# Substitutions in an antibody Fv modelled against a YpoC-like protein

The target was the YpoC-like domain-containing protein of Litchfieldia salsa.

Target sequence: MLEQETKFKIPSDFFHPLFFSCDANHLLKIEPDIKETLKSSPFIFDIAFISSHTDVLKPWEEQSTFFPLLMELWNDEKKELNALFKIRDRKKVKARMIKALGYYVQFLNWSNGQAVRELKNWQTSISNLNNKPINAVERLEFIIVKPDQYHSFIQLSQLFEESVKQYYKKLALRKK

Starting Fv, with VH and VL each numbered sequentially: VH: QVQLQESGAEVMKPGASVKISCKATGYTSTFSNFEWVKQRPGHGLEWIGEILPYLDAAYYNEKFKGKATFTADTSSNTAYMQLSSLTSEDSAVYYCARNYYQNQYWGQGTTLTVSS VL: DIELTQSPATLSVTPGDSVSLSCRASQSVGRSLHWYQQKSHESPRLLIKYADFLMSGIPSRFSGSGSGTDFTLSINSVETEDFGMYFCQQSHKLSKTFGGGTKLEIK

Computed backbone of the complex, before any changes:
């Protein structure tokens, strides 16, 4: 049984200046609506797993439930980002890019059957994934350094598209 | 191919300061940490802390705050640990370690002797 | 700080034996528990991250299990190269800590 009011402390391996500053108080909770949880509490399912909370859903085992919701959230961010780049609102662009990057990192790990285990030293986790876009680590490094650049948005969009295509191609082959 | 080379052994007097270096070779990314670990005979391993040069951030074990200071030179891919106000308790082997892609790599260790 | 207690302190075995090394945390560390090996005159080597994730290049005879406060490193059919010290480490809190170690030695 999920405890909806349970607060989740951020494990130190999830500290990252874009996602979780170690100097800030971050309180995450699971909402009844899964889509709202994904939107408001980034990495909460991964953090719950790493913290050994046993009554929390594991998106990497429930891909058919979680991936359509992530795609909806990514599509919403993509629309907002296109508009924000047209008016050159760099501050709002950065905030939206961080959110979208979080969706992608979760999707990439979950599509490989595993939780996001850390953000502090994320490069090792990504490099060990069997199914990932070509040069995914280098491409993600660029986005993390310059999240408010248009080229970072184009790169993130390409990474998402490539990873989604790889996932559904693999899923179709397994049904045969 | 990936190697971490630490600076050589040091013999120091109490009250002095020392700076230990850890140079990484065999890769080009600056998006990895450097961790520092102390090992004294009979005391096992103690985590001192880490520096993440790409974030311009350092995290210290509370026990070593004020004792250890981390810096890094990203152009030479070298990390530094300065130990201040040395006492006999600081006599140990000091390791650096780094997470890079699929693995974790360790330096050979730097022996520090503090004798009065 | 989170204290990690390893047992036994010393484990004497014959090559080919299977062994289990224990690590107990003073409070829950979730799955943020890692295992290191250190042979005589060598730097530590990371064997397992996050309770059960075997690092690249580590023989499959090594495995880890546990969560929360109780963790086990298992070595199935010990080989002569496996003798040495084994340490657990937690990364749940910012101040990471190591256990006191278990010495695996030849009987």

All structures and binding effects described here were computed rather than measured.

## VH phenylalanine 31 to glutamate

As far as predicted binding went, VH phenylalanine 31 to glutamate was highly detrimental. In the starting design, this CDR-H1 residue packed against target Gln123 and Glu141, and its backbone hydrogen-bonded to Gln123. The variant could not be placed reliably on the target, possibly because an acid had replaced the ring beside Glu141. The starting design remained the running best.

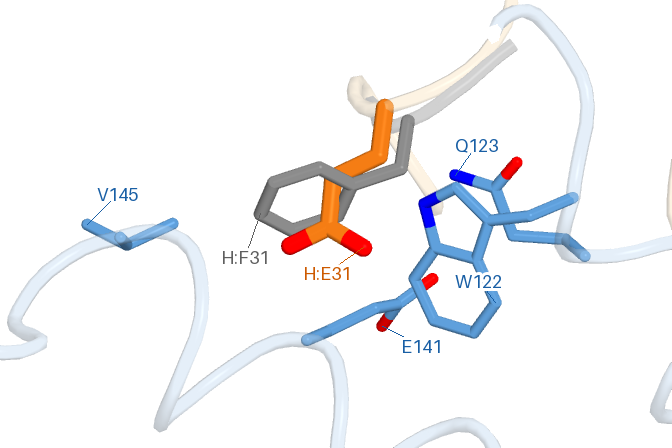
VH phenylalanine 31 to glutamate, overlaid on the earlier pose near target Gln123 and Glu141, with the old side chain gray, the new one orange and target residues blue. Only one of the repeated predictions is pictured each time, with dashes for its possible hydrogen bonds; the description keeps to bonds found in a majority of the models.

## VH asparagine 99 to glutamate

The binder with VH asparagine 99 to glutamate was a stronger predicted hit than the running best, and replaced it. In CDR-H3, the asparagine had only grazed target Asn121 and Thr124. The longer glutamate packed against both and hydrogen-bonded to Thr124, which apparently outweighed its proximity to the like-charged target Glu118. VH Tyr54 also switched its hydrogen bond from the backbone of target Lys120 to Trp122.

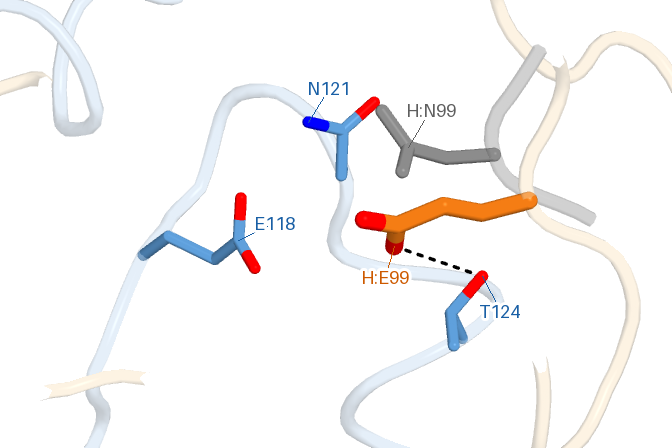
VH asparagine 99 to glutamate, with target Glu118, Asn121 and Thr124.

## VH glutamate 50 to glutamine and VL phenylalanine 53 to lysine

Together, VH glutamate 50 to glutamine and VL phenylalanine 53 to lysine probably made a much worse binder, for which no dependable pose emerged. VH Glu50 had formed a salt bridge with target Lys120, and VL Phe53 had rested against target Arg117. The pair removed a favorable charge and put a positive one near an arginine. Either could have been responsible, and neither was kept.

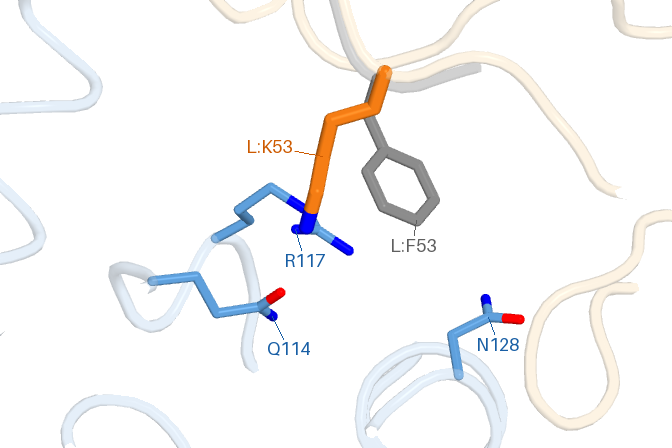
VL phenylalanine 53 to lysine, overlaid on the earlier pose near target Gln114, Arg117 and Asn128.

## VH tyrosine 101 to asparagine

With VH tyrosine 101 to asparagine, binding was expected to fall sharply relative to the running best. The CDR-H3 tyrosine had lain against Ser127 in a target helix, a surface that the small amide presumably could not cover. The variant's position on the target was uncertain, and the tyrosine stayed.

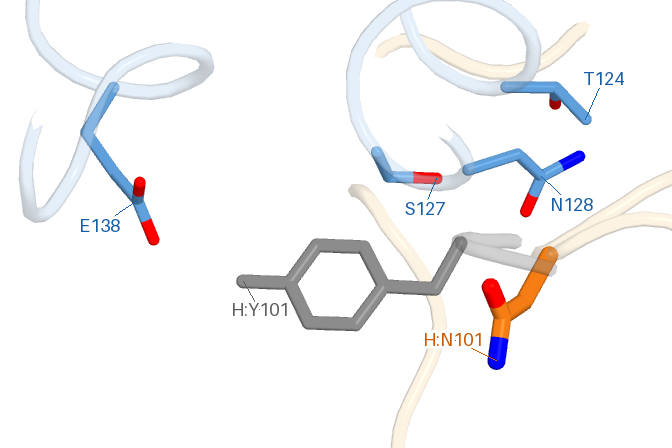
VH tyrosine 101 to asparagine, with target Thr124, Ser127 and Asn128.

## VL arginine 31 to glycine

Due to VL arginine 31 to glycine, the modelled interaction was severely undermined. This CDR-L1 arginine had packed on target Phe49 and Ile50 and shared a backbone-to-backbone hydrogen bond with Ile50. Glycine offers no side chain for such packing and may also have loosened the loop. No convincing complex was obtained, and the substitution was dropped.

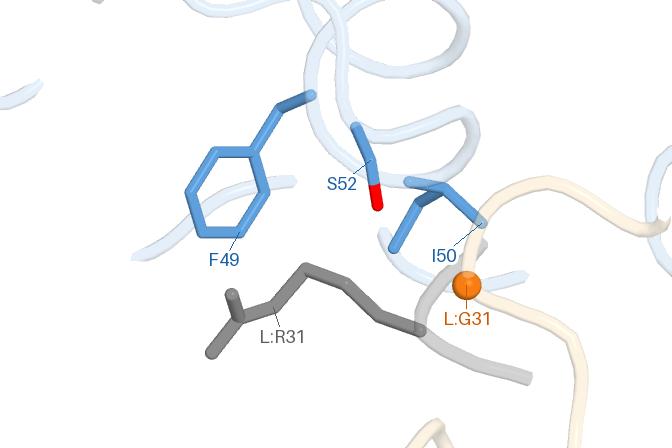
VL arginine 31 to glycine, with target Phe49, Ile50 and Ser52.

## VH tyrosine 54 to glycine and VL leucine 94 to glycine

VH tyrosine 54 to glycine with VL leucine 94 to glycine rendered the binder about equally potent in the prediction. VH Gly54 gave up the hydrogen bond to target Trp122 and only brushed Val145. VL Gly94 traded packing on target Ser12 for a backbone hydrogen bond, while VL Ser91 and VL Lys93 lost theirs to that serine. New packing may have compensated: VH Glu50, VH Leu55 and VH Tyr59 settled against target Lys120, Ile144 and Phe15, respectively. Neither glycine was carried forward.

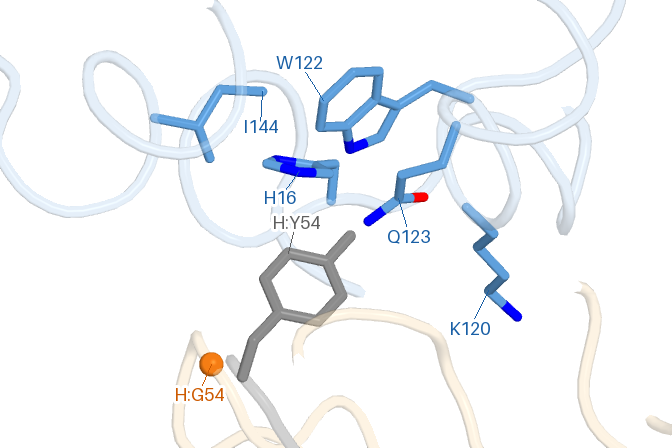
VH tyrosine 54 to glycine, with target Lys120, Trp122 and Gln123.

## VH asparagine 33 to leucine

For predicted binding, VH asparagine 33 to leucine was detrimental, and it was not kept. The CDR-H1 asparagine had hydrogen-bonded to target Asn121, whereas the nonpolar leucine could only pack there. VH Glu99 picked up a hydrogen bond to Asn121, but VH Tyr54 lost its bond to target Trp122. Aliphatic packing seemed a poor exchange at this polar site.

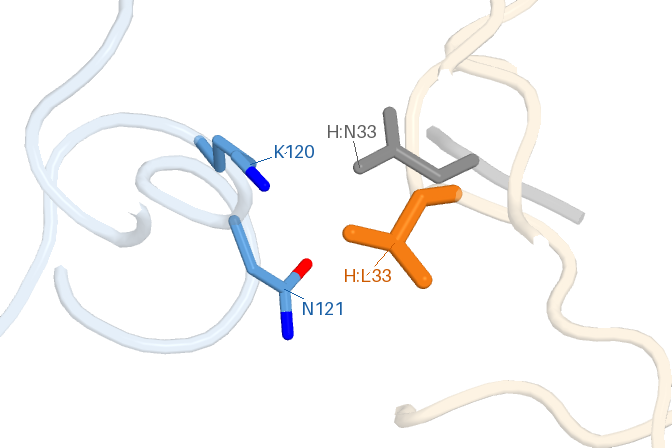
VH asparagine 33 to leucine, with target Lys120 and Asn121.

## VH asparagine 33 to tyrosine

The binder with VH asparagine 33 to tyrosine was predicted to be a comparable hit to the running best, which stood. The tyrosine packed on target Lys120 instead of bonding to Asn121. VH Gln102 gained a backbone hydrogen bond to target Asn128, and VL Tyr50 gained packing on target Asp13. These gains perhaps offset the hydrogen bonds lost by VH Tyr54 and VL His92, and the approach of VL Lys96 to the like-charged Lys120.

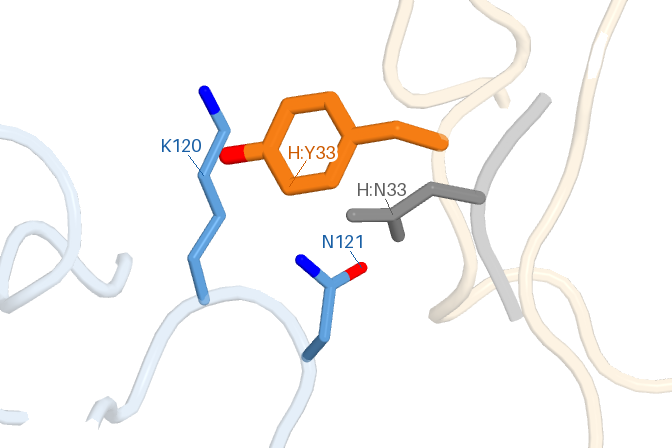
VH asparagine 33 to tyrosine, with target Lys120 and Asn121.

## VH asparagine 33 to arginine

VH asparagine 33 to arginine probably gave a far worse binder and was discarded. No reliable pose was found to show what replaced the hydrogen bond to target Asn121. Because the bulky tyrosine had been tolerated, positive charge near target Lys120 was a likelier cause than size alone.

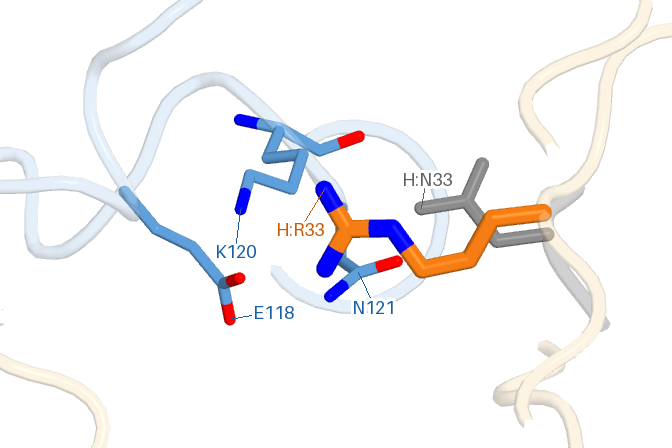
VH asparagine 33 to arginine, overlaid on the earlier pose near target Glu118, Lys120 and Asn121.

## VL lysine 49 to isoleucine

Once VL lysine 49 to isoleucine was introduced, expected binding dropped far below that of the running best, and the pose became uncertain. Although a framework residue, the lysine had formed a salt bridge with target Glu118. Isoleucine presumably left that acid without its partner, close to the similarly charged VH Glu99. The lysine was retained.

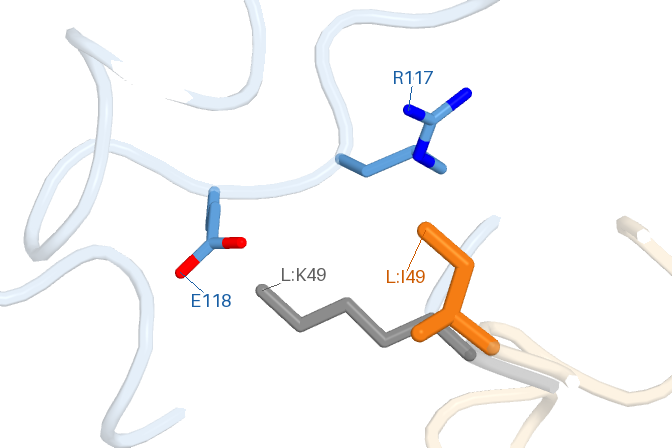
VL lysine 49 to isoleucine, overlaid on the earlier pose near target Arg117 and Glu118.

## VL arginine 31 to asparagine

Owing to VL arginine 31 to asparagine, the computed interaction was greatly weakened, with no well-defined complex. Asparagine restricts the backbone more than glycine does, yet it too fell well short. Both results suggested that arginine's long side chain mattered for covering target Phe49 and Ile50, although a role for its charge was not excluded. The arginine stayed.

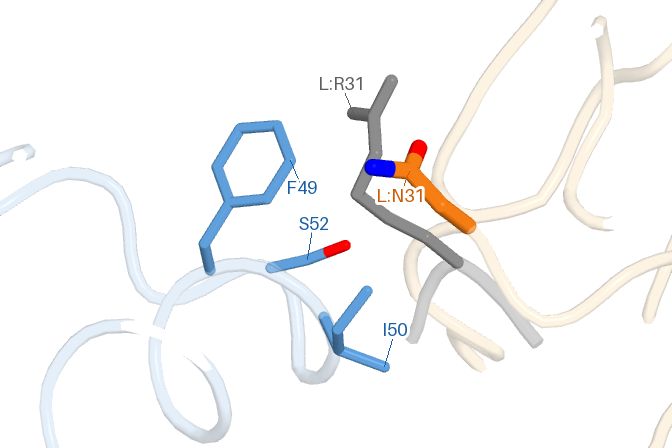
VL arginine 31 to asparagine, with target Phe49, Ile50 and Ser52.

## VL glycine 30 to phenylalanine

VL glycine 30 to phenylalanine rendered the binder much less potent in the model, and was set aside. The CDR-L1 glycine had made only glancing contact with target Ile50, Ser51 and Ser52. The variant lacked a trustworthy pose, but the ring may have crowded these residues or distorted the loop carrying VL Arg31.

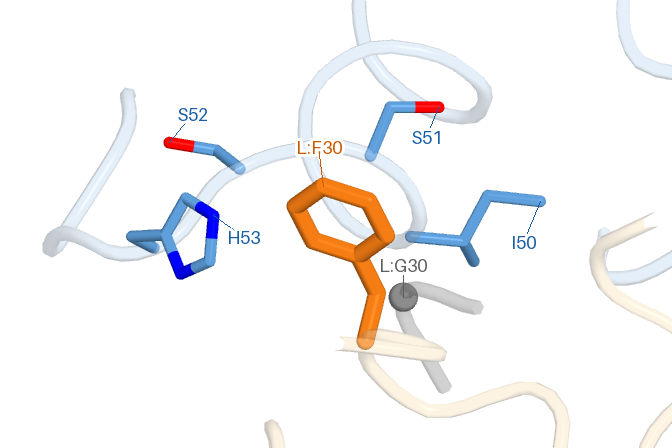
VL glycine 30 to phenylalanine, with target Ile50, Ser51 and Ser52.

## VH phenylalanine 31 to tyrosine and VH leucine 55 to isoleucine

As far as modelled binding went, VH phenylalanine 31 to tyrosine with VH leucine 55 to isoleucine was detrimental. VH Tyr31 kept the packing on target Glu141 and added Gln123, while VH Tyr54 gained contact with target Val145. In CDR-H2, the differently branched VH Ile55 still touched target Pro17 but no longer His16. The contacts did not clearly explain the decline or assign it to one substitution, and both were dropped.

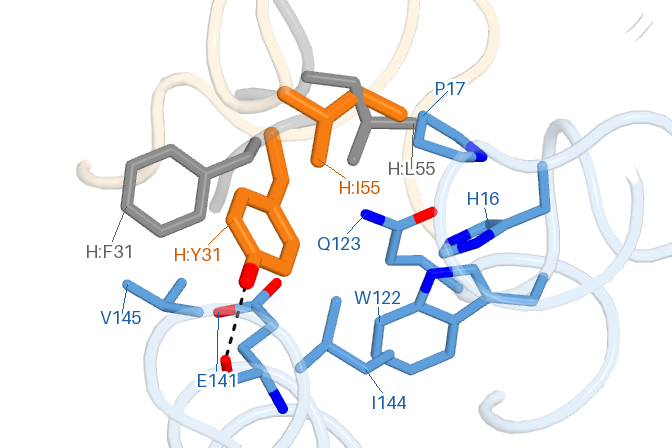
VH phenylalanine 31 to tyrosine and VH leucine 55 to isoleucine, with target His16, Pro17, Gln123 and Glu141.

## VH tyrosine 54 to tryptophan

The binder with VH tyrosine 54 to tryptophan was a far weaker predicted hit than the running best, and was not adopted. The indole packed on target His16 in place of the hydrogen bond to Trp122. VH Ser29 gained a hydrogen bond to target Glu141, but VL His92 lost its backbone bond to target Ser12. Since glycine had been tolerated here in a double variant, rigid bulk seemed a likelier cause than the missing hydroxyl.

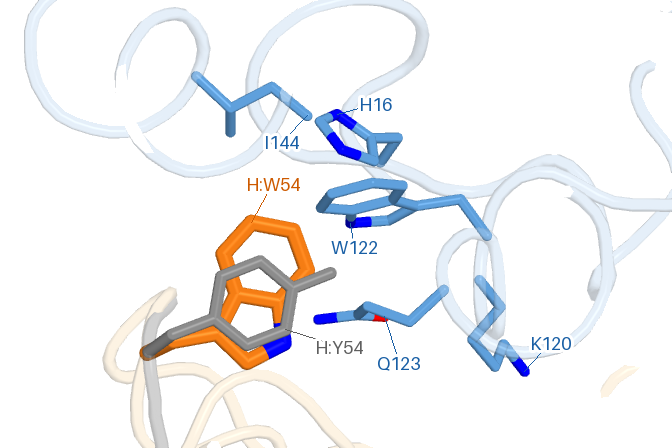
VH tyrosine 54 to tryptophan, with target His16, Lys120 and Trp122.

## VL serine 91 to asparagine

VL serine 91 to asparagine was judged likely to make a much worse binder, so the serine stayed. The new CDR-L3 residue still hydrogen-bonded to target Asp13 but lost the backbone bond to Ser12. VH Phe31 gained packing on target Val145, while VH Asn33 and VH Tyr54 lost their bonds to target Asn121 and Trp122. The larger side chain may have shifted how the whole Fv sat.

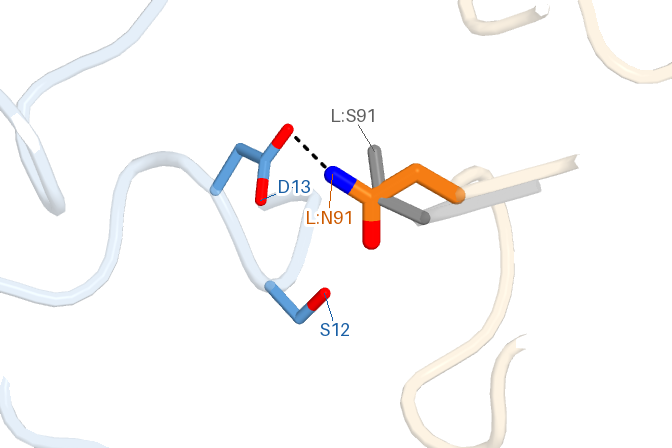
VL serine 91 to asparagine, with target Ser12 and Asp13.

## VL phenylalanine 53 to isoleucine and VL lysine 96 to arginine

With VL phenylalanine 53 to isoleucine and VL lysine 96 to arginine, binding was expected to increase, and this variant became the running best. VL Ile53 preserved the packing on target Arg117. In CDR-L3, the lysine had scarcely reached target Asp13, whereas arginine formed a salt bridge with it, despite lying near target Lys120. VH Tyr59 gained packing on target Phe15, and VH Glu99 lost its packing on target Asn121. The salt bridge was a plausible contributor, but neither substitution was tested alone.

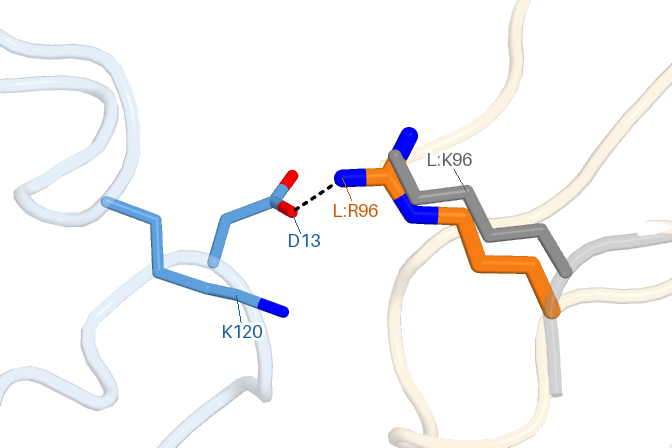
VL lysine 96 to arginine, with target Asp13 and Lys120.

## VH tyrosine 54 to arginine

Due to VH tyrosine 54 to arginine, the predicted interaction was reinforced, and the substitution was kept. In the running best, the tyrosine had hydrogen-bonded to target Trp122 and the Lys120 backbone and packed on Gln123. Arginine instead packed on target Val145, while VH Asn33 gained packing on target Asn121. A flexible chain may have fitted more easily than a ring, although the contacts alone did not explain the gain.

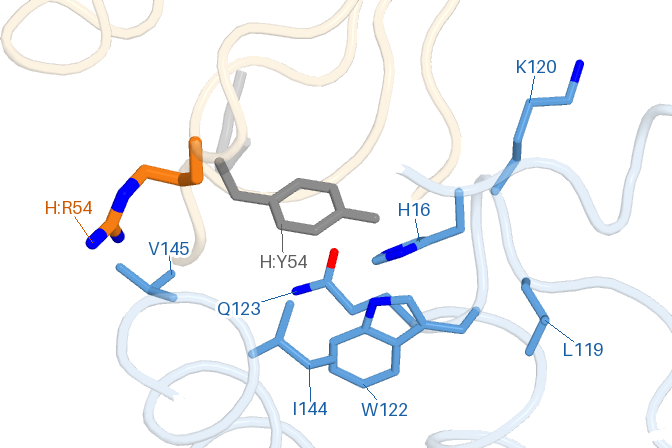
VH tyrosine 54 to arginine, with target Lys120, Trp122, Gln123 and Val145.

## The resulting design

The best design overall combined VH asparagine 99 to glutamate, VH tyrosine 54 to arginine, VL phenylalanine 53 to isoleucine and VL lysine 96 to arginine. It had a confidently modelled interface and was predicted to bind far better than the starting Fv.

Final sequence: VH: QVQLQESGAEVMKPGASVKISCKATGYTSTFSNFEWVKQRPGHGLEWIGEILPRLDAAYYNEKFKGKATFTADTSSNTAYMQLSSLTSEDSAVYYCAREYYQNQYWGQGTTLTVSS VL: DIELTQSPATLSVTPGDSVSLSCRASQSVGRSLHWYQQKSHESPRLLIKYADILMSGIPSRFSGSGSGTDFTLSINSVETEDFGMYFCQQSHKLSRTFGGGTKLEIK

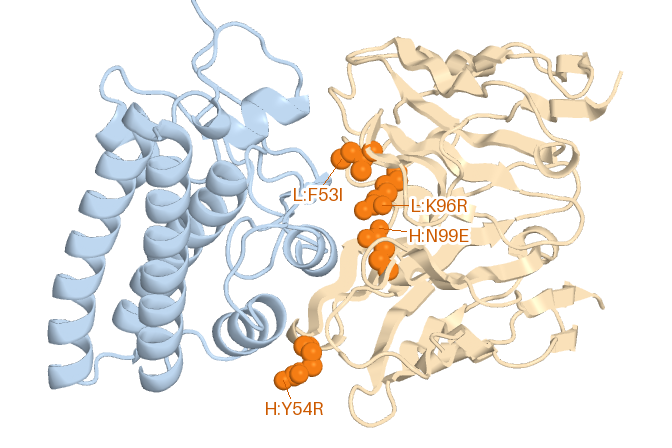
The whole final complex, with the target pale blue, the binder pale orange and side chains differing from the start as orange spheres.

## What the predictions favored against this target

The predictions favored complementary charges around the target's loops: VL Lys49 opposite Glu118, VH Glu50 opposite Lys120 and VL Arg96 opposite Asp13, although the latter pairings were changed only in double variants. Glutamate, with its longer reach, was preferred to asparagine at VH 99.

On the target's helices, the models favored aromatic rings at VH 31, against Gln123, Glu141 and Val145, and at VH 101, against Ser127. They also favored arginine at VL 31 over Phe49 and Ile50, and at VH 54 beside Val145. Nonpolar packing came from VH Leu55 on target His16 and Pro17, and from VL Ile53 on target Arg117. Small residues suited VL 30, beside target Ile50, and VL 91, which hydrogen-bonded to target Ser12 and Asp13. VH 33 accepted asparagine or tyrosine near target Lys120 and Asn121.

The changes to avoid, on these predictions, were an acid at VH 31, arginine or leucine at VH 33, loss of the lysine at VL 49, short side chains at VL 31 or VH 101, and added bulk at VL 30 or VL 91, as well as tryptophan at VH 54.